User: The target is an OmpR/PhoB-type domain-containing protein from Gammaproteobacteria.

Target sequence: MVGGARLPLSPTESKVLQLIIDAGEAPISRASLEEKLYGANTCKSNTVEVTICRLRQKLGQHGYRINATRNRGYTISQDGAA

Starting nanobody, numbered sequentially like the target: QVQLVETGGGLVQAGGSLRLSCATSGFTGSPLNQGWYRQAPGKERELVASILLGIDINYADSVKGRFTISRDNAKNTISLEMNSLKPDDTAVYYCNIRPSFRTREYNWGQGTQVTVSS

Co-folded model of the target and the binder:
């Protein structure tokens, strides 16, 4: 058991979520996520998009949304939050 | 204003234990991100342990099995219990929180020094 895993996120999902939260109100781009996940030596893939899709499913049950801003990246918000 | 006060640092021999505590104030509700970070001389600040959305707990690989993060929501206190300390754990330890999605600033306090001697 890994430290009270009440939301069963994979290691990649947890890392992406951490990066989005740490970016604050500013969007974090797909390229930045790829670099932080895989480094500069990464083959192009859709792993970030798949991870975002999975996060949306899991977080939606808890009232959180991952927002995508065209050409800027991802942010996170809470339903009903100001 | 979010305020953070780290305590519990000090000098300890390798194999020893310390418990760090972080008193937080200046916000309402449950924090979105709560964590402990550390910075050793000549290195970048690194995540040690975090609690995301109050439910997802992560540890740096170098501390897994030795460190435990916890929080007390009633007292707004974040703790880091450090066991089996190694000289490589020597660093200034900082706590940090993100109280809401609309908070624009991360404020780092002065931190608390942890020194592990061999």
């Amino acid at each position: 058991m890994v430290g009270g895993a009440r939301l069963p996120l994979s290691p990649t999902e947890s890392k992406v979520l951490q990066l989005i939260i740490d970016a604050g109100e500013a969007p974090i781009s797909r390229a930045s996520l790829e670099e932080k996940l895989y480094g500069a030596n990464t083959c192009k893939s859709n792993t970030v998009e798949v991870t975002i899709c999975r996060l949306r499913q899991k977080l939606g049950q808890h009232g959180y949304r991952i927002n995508a801003t065209r050409n800027r990246g991802y942010t996170i918000s809470q339903d009903g939050a100001a | 204003q979010v305020q953070l006060v780290e305590t519990g640092g000090g000098l300890v021999q390798a194999g020893g234990s310390l418990r760090l505590s972080c008193a937080t104030s200046g916000f309402t509700g449950s924090p979105l991100n709560q964590g402990w970070y550390r910075q050793a001389p000549g290195k970048e600040r690194e995540l040690v342990a975090s609690i995301l959305l109050g439910i997802d707990i992560n540890y740096a690989d170098s501390v897994k099995g030795r460190f435990t993060i916890s929080r007390d929501n009633a007292k707004n206190t974040i703790s880091l219990e450090m066991n089996s300390l190694k000289p490589d754990d020597t660093a200034v330890y900082y706590c940090n929180i993100r109280p809401s999605f609309r908070t624009r600033e991360y404020n780092w306090g002065q931190g608390t020094q942890v020194t592990v001697s061999s």

Reply: Every structure and effect described here comes from computational prediction, not measurement.

User: Does the D56V, F101H mutant show enhanced affinity over the starting nanobody?

Reply: Yes, predicted affinity is greatly enhanced, and this becomes the parent sequence. The starting nanobody has no reliable placement on the target. Now Val56 in CDR2 nestles against the target's Leu7, Leu9 and Leu17, while His101 in CDR3 only grazes Glu25. A leucine patch should suit valine better than a charged aspartate, though this pair alone cannot assign the credit.

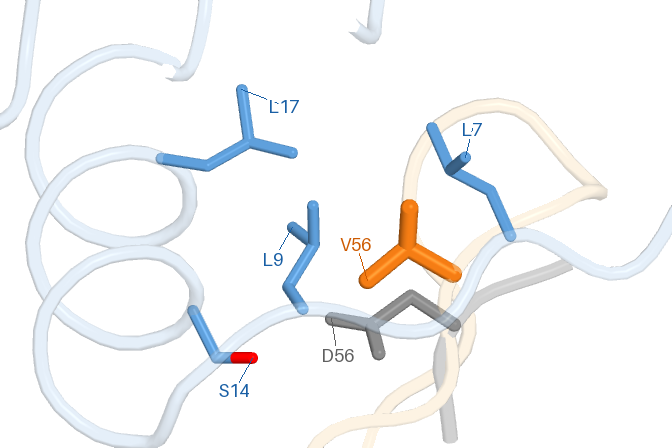
D56V beside the target's Leu7, Leu9, Ser14 and Leu17, with the old side chain gray, the new one orange and target residues blue. The close-ups each come from a single predicted structure, whose polar contacts are dashed; the description keeps to bonds found in a majority of the models.

User: How would you characterise the impact of R102I on the bound state?

Reply: The modelled bound state is essentially unaltered, so the parent stays. Arg102 in CDR3 only brushes the target's Glu25, and isoleucine makes no lasting contact. That charge pairing apparently contributes little.

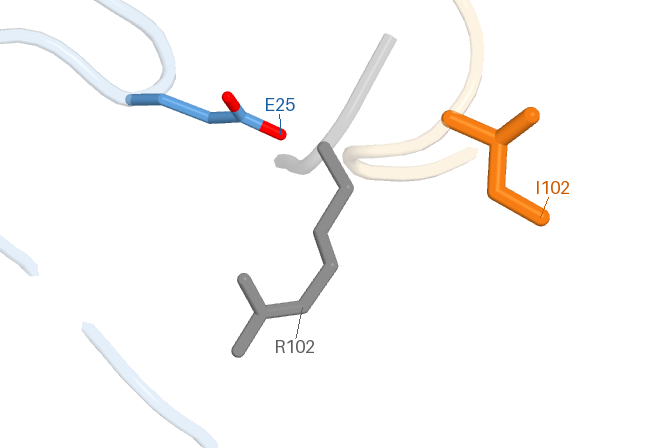
R102I near the target's Glu25.

User: Would L53I, I55V and R102Y together be considered affinity-maturing?

Reply: No, predicted affinity stays flat, and none is kept. In CDR2, Leu53 contacts the target's Leu17, Ile21, Tyr64 and Ile76, whereas Ile53 retains only Tyr64. Val55 preserves isoleucine's backbone hydrogen bond to Leu7 and its packing with Leu7 and His62. Tyr102 gives up the faint Glu25 contact. The contacts don't explain why the thinner packing at 53 goes unpunished.

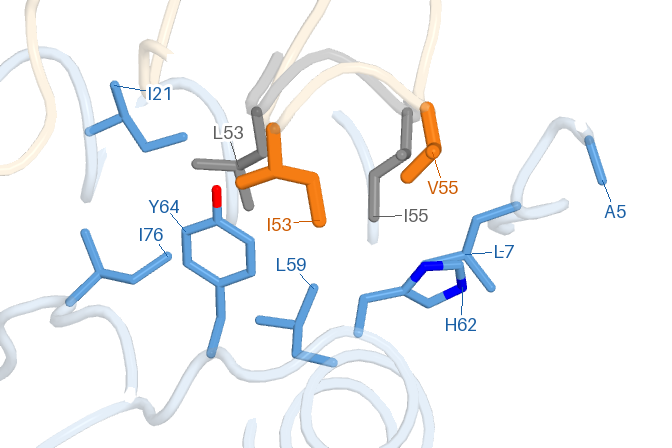
L53I and I55V among the target's Leu7, Ile21, His62, Tyr64 and Ile76.

User: Can L52I be regarded as beneficial for engagement of the target?

Reply: No, it is predicted to be detrimental and is dropped. Both side chains at this CDR2 position lie against Leu17, Gln18 and Ile21 on a target helix, so the contacts give no explanation. Isoleucine branches closer to the backbone and may fit that surface less well.

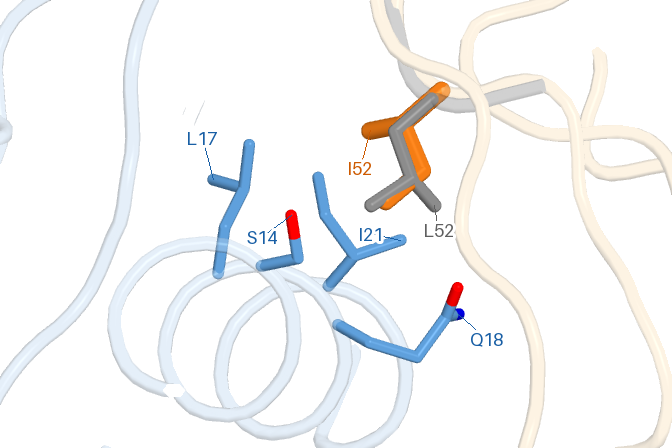
L52I against the target's Ser14, Leu17, Gln18 and Ile21.

User: S50T, V56L and R98W: good idea or bad idea for binding?

Reply: Bad idea; predicted binding drops sharply, and the parent stands. In the parent, Ser50 in CDR2 hydrogen-bonds to the target's Gln18, Val56 sits on the leucine patch, and Arg98 in CDR3 hydrogen-bonds to the backbone of Asp22. The mutant cannot be placed reliably. Each replacement adds bulk, so crowding is plausible, but no single mutation can be blamed.

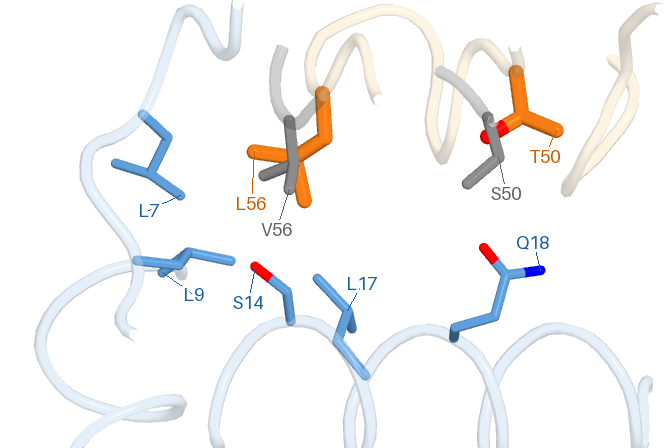
S50T and V56L with the target's Leu7, Leu9, Ser14, Leu17 and Gln18.

User: Does the L32V, I57L, T103N mutant show enhanced affinity over the parent sequence?

Reply: Yes, predicted affinity is enhanced, and all three carry forward. Position 32 in CDR1 skims the target's Ile21 before and after. In CDR2, Ile57 rests on Arg6, whereas Leu57 rests on Ala5. Asn103 in CDR3 loses threonine's slight contact with Glu25. Leucine may sit more comfortably along that target loop, but its contribution is not isolated.

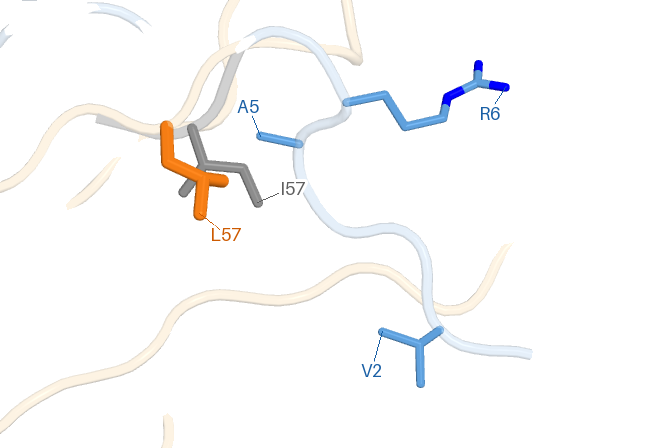
I57L beside the target's Val2, Ala5 and Arg6.

User: What do L52S and L53V do to the bound state?

Reply: They strongly destabilise it in the prediction and are discarded. The binder's two leucines together cover the target's Leu17, Gln18, Ile21 and Tyr64, and the mutant has no dependable binding position. Shrinking both and making one polar probably removes too much hydrophobic surface.

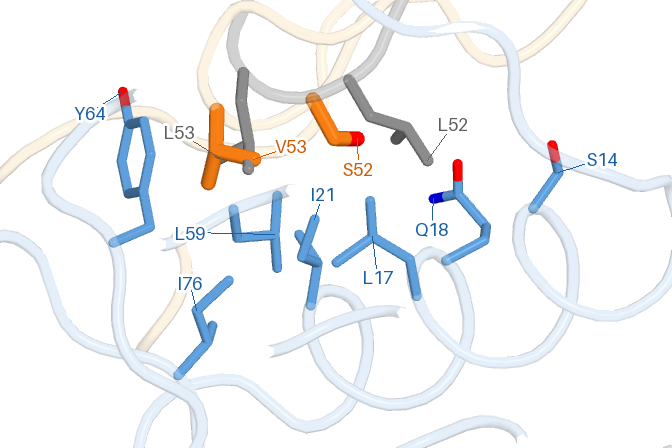
L52S and L53V facing the target's Leu17, Gln18, Ile21 and Tyr64.

User: Would N33I be considered an affinity-maturing change?

Reply: No, it erodes predicted affinity and is not kept. Asn33 in CDR1 lightly touches the target's Gln18, Ile21 and Asp22. Isoleucine presses against Ile21 and Asp22, while the binder's Val32 gains packing with Ile21 and its Arg98 with Asp22. More contact is not always better: nonpolar atoms may shield Asp22's charge from water without compensating for it.

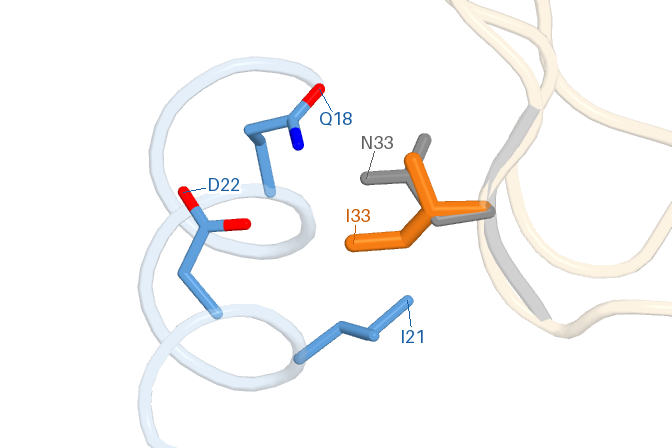
N33I near the target's Gln18, Ile21 and Asp22.

User: Can I55V on its own be regarded as beneficial?

Reply: No, it is predicted to be detrimental, so Ile55 stays. In this parent, Ile55 makes backbone hydrogen bonds with the target's Arg6 and Leu7 and packs against Leu7 and His62. Valine keeps only the Leu7 interactions, although the binder's Asn33 gains a hydrogen bond to Asp22. The earlier mutant containing Val55 keeps His62 and holds level, so the cost seems to depend on the surrounding sequence.

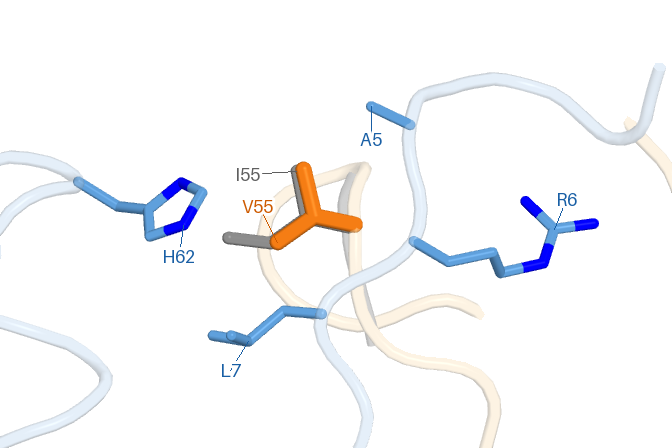
I55V alongside the target's Ala5, Arg6, Leu7 and His62.

User: L53R with N58M: good idea or bad idea?

Reply: Bad idea; predicted binding falls steeply, and both are dropped. Leu53 normally lies among the target's Leu17, Ile21 and Tyr64, while Asn58 in CDR2 touches Ser14 and hydrogen-bonds to Gln18. The mutant yields no trustworthy complex. A charge in a hydrophobic site, the loss of asparagine's amide, or both could be responsible.

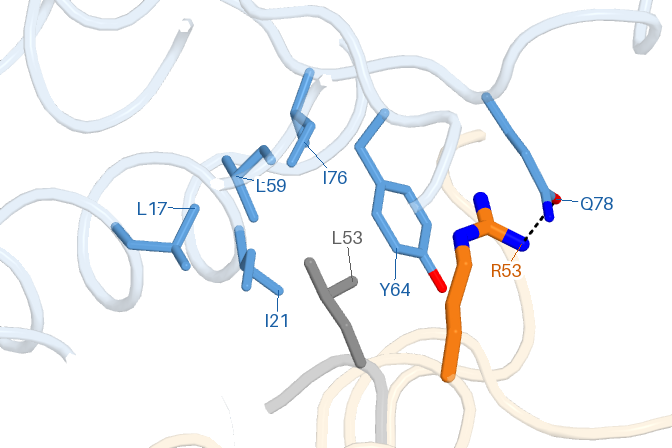
L53R among the target's Leu17, Ile21, Leu59, Tyr64 and Ile76.

User: Does the R98N mutant show enhanced affinity?

Reply: No, predicted affinity is comparable, and Arg98 remains. Arginine hydrogen-bonds to the target backbone at Ile21 and Asp22, while the shorter asparagine just brushes Ile21. Those bonds seem dispensable, perhaps because water can replace them.

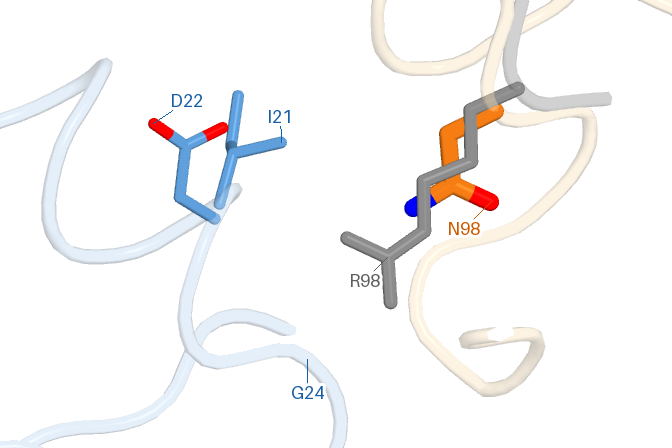
R98N near the target's Ile21, Asp22 and Gly24.

User: How would you characterise the impact of H101F on the bound state?

Reply: The modelled bound state is stabilised, and this mutant becomes the parent sequence. His101 makes glancing contact with the target's Gly24, Glu25 and Ile76. Phenylalanine, the starting residue here, settles against Tyr64, Ile76 and Ser77. Its nonpolar ring probably suits these strands better, which also points to D56V as the source of the first gain.

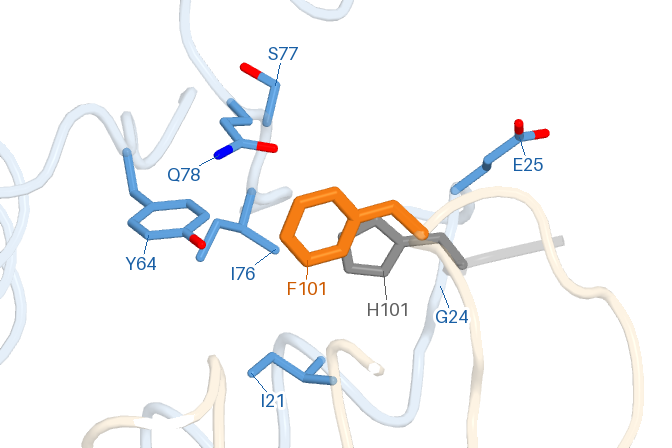
H101F with the target's Gly24, Glu25, Tyr64, Ile76 and Ser77.

User: Would S30D, V56I and L57I together mature affinity?

Reply: No, they erode predicted affinity, and the parent stays. Position 30 in CDR1 makes no lasting contact either way. Ile56 keeps the target's Leu7 and Leu9 but loses Leu17, as does the binder's Leu53. Ile57 trades packing with Ala5 for faint contacts with Gly3, Gly4, Ala5 and Ser14. CDR2 seems less well seated, though the mutations' effects cannot be separated.

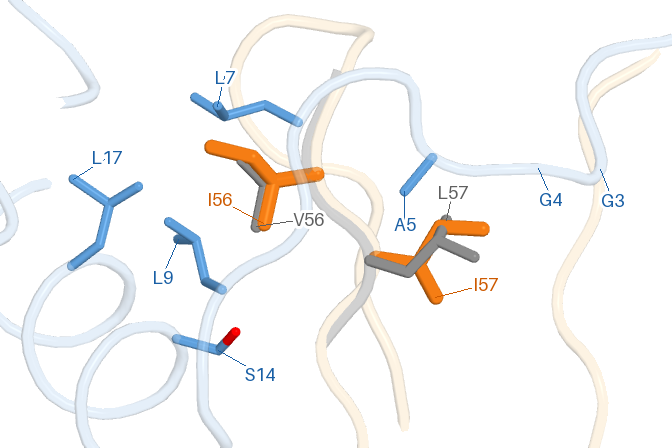
V56I and L57I beside the target's Gly3, Ala5, Leu7, Leu9 and Leu17.

User: Can Q34M be regarded as beneficial for engagement?

Reply: No, it is inconsequential in the prediction and is left out. Neither glutamine nor methionine at this CDR1 position stays in contact with the target.

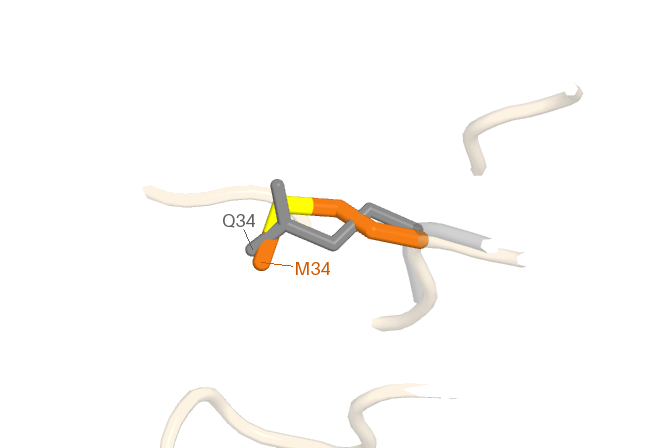
Q34M, with no target residue close enough to be drawn.

User: G29S, N33E and V56I: good idea or bad idea for binding?

Reply: Bad idea; predicted binding drops a long way, and none is kept. Position 29 in CDR1 has no lasting target contact before or after. Unlike the lightly touching Asn33, Glu33 hydrogen-bonds to the target's Gln18, but it also brings a negative charge close to Asp22. With Ile56 present, binder positions 53 and 56 again lose Leu17. Repulsion and poorer packing may both contribute.

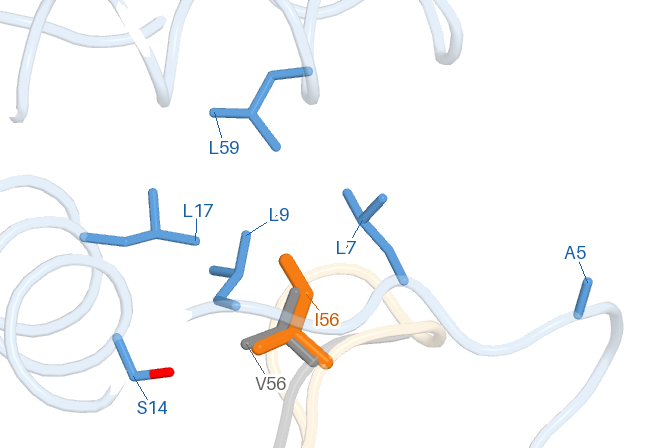
V56I with the target's Leu7, Leu9, Ser14 and Leu17.

User: Does the V56D mutant show enhanced affinity over the parent sequence?

Reply: No, predicted affinity is greatly diminished, so Val56 stays. Of valine's target partners, Leu7, Leu9 and Leu17, aspartate retains only Leu9, and it adds a hydrogen bond to Ser14. The binder's Ile55 also loses its backbone bond to Leu7, and Asn58 its contact with Ser14. This lone reversal confirms valine's importance in the model, probably because a charge on the leucine patch unsettles its CDR2 neighbours too.

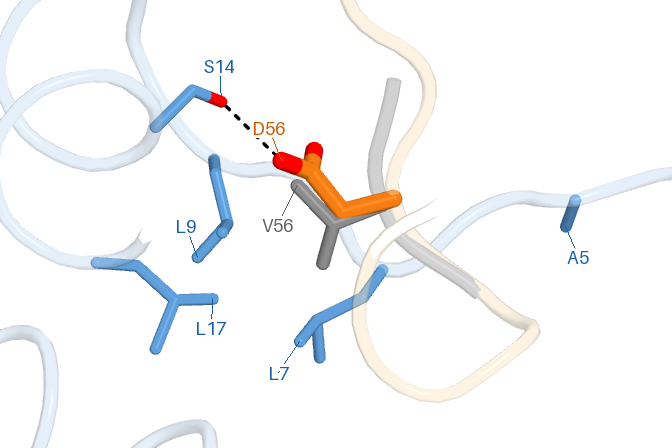
V56D against the target's Leu7, Leu9, Ser14 and Leu17.

User: Which design is best overall, and what does this target want from a binder?

Reply: The best carries L32V, D56V, I57L and T103N, with Phe101 restored. It has a confidently modelled interface and far better predicted binding than the start.

Final sequence: QVQLVETGGGLVQAGGSLRLSCATSGFTGSPVNQGWYRQAPGKERELVASILLGIVLNYADSVKGRFTISRDNAKNTISLEMNSLKPDDTAVYYCNIRPSFRNREYNWGQGTQVTVSS

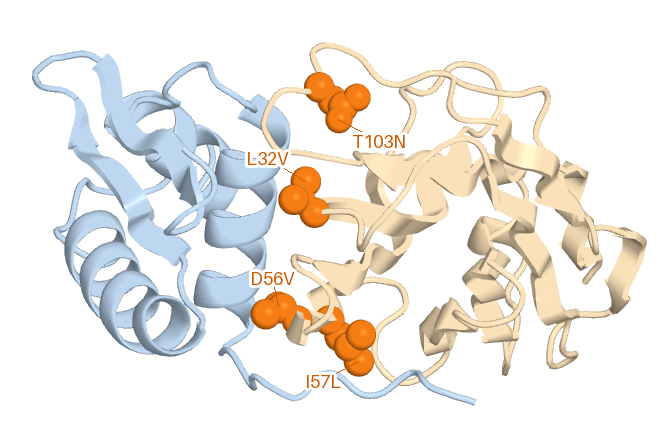
The whole final complex, with the target pale blue, the binder pale orange and side chains that differ from the start as orange spheres.

The predictions favor a hydrophobic CDR2 of closely matched shape. Position 56 wants a compact valine against the target's Leu7, Leu9 and Leu17. Leucines at 52 and 53 cover Leu17, Ile21 and Tyr64, with isoleucine apparently tolerated at 53 but not at 52. Ile55 pairs its backbone with Arg6 and Leu7 and reaches His62, while Leu57 rests on Ala5. In CDR3, position 101 favors a nonpolar aromatic ring against Tyr64 and Ile76.

Polar contacts border this core. The binder's Ser50 and Asn58 hydrogen-bond to Gln18, its Asp61 forms a salt bridge with Lys15, and its Tyr106 hydrogen-bonds to Asp22, though none is tested alone. Positions 34, 98 and 102 accept at least some substitutions.

The predictions argue against aspartate at 56 and, less certainly because they come with other mutations, against larger residues at 56, charge at 53, or shrinking 52 and 53 together. At 33, beside the target's Asp22, they favor a small, neutral, polar side chain over a hydrophobic or, probably, an acidic one.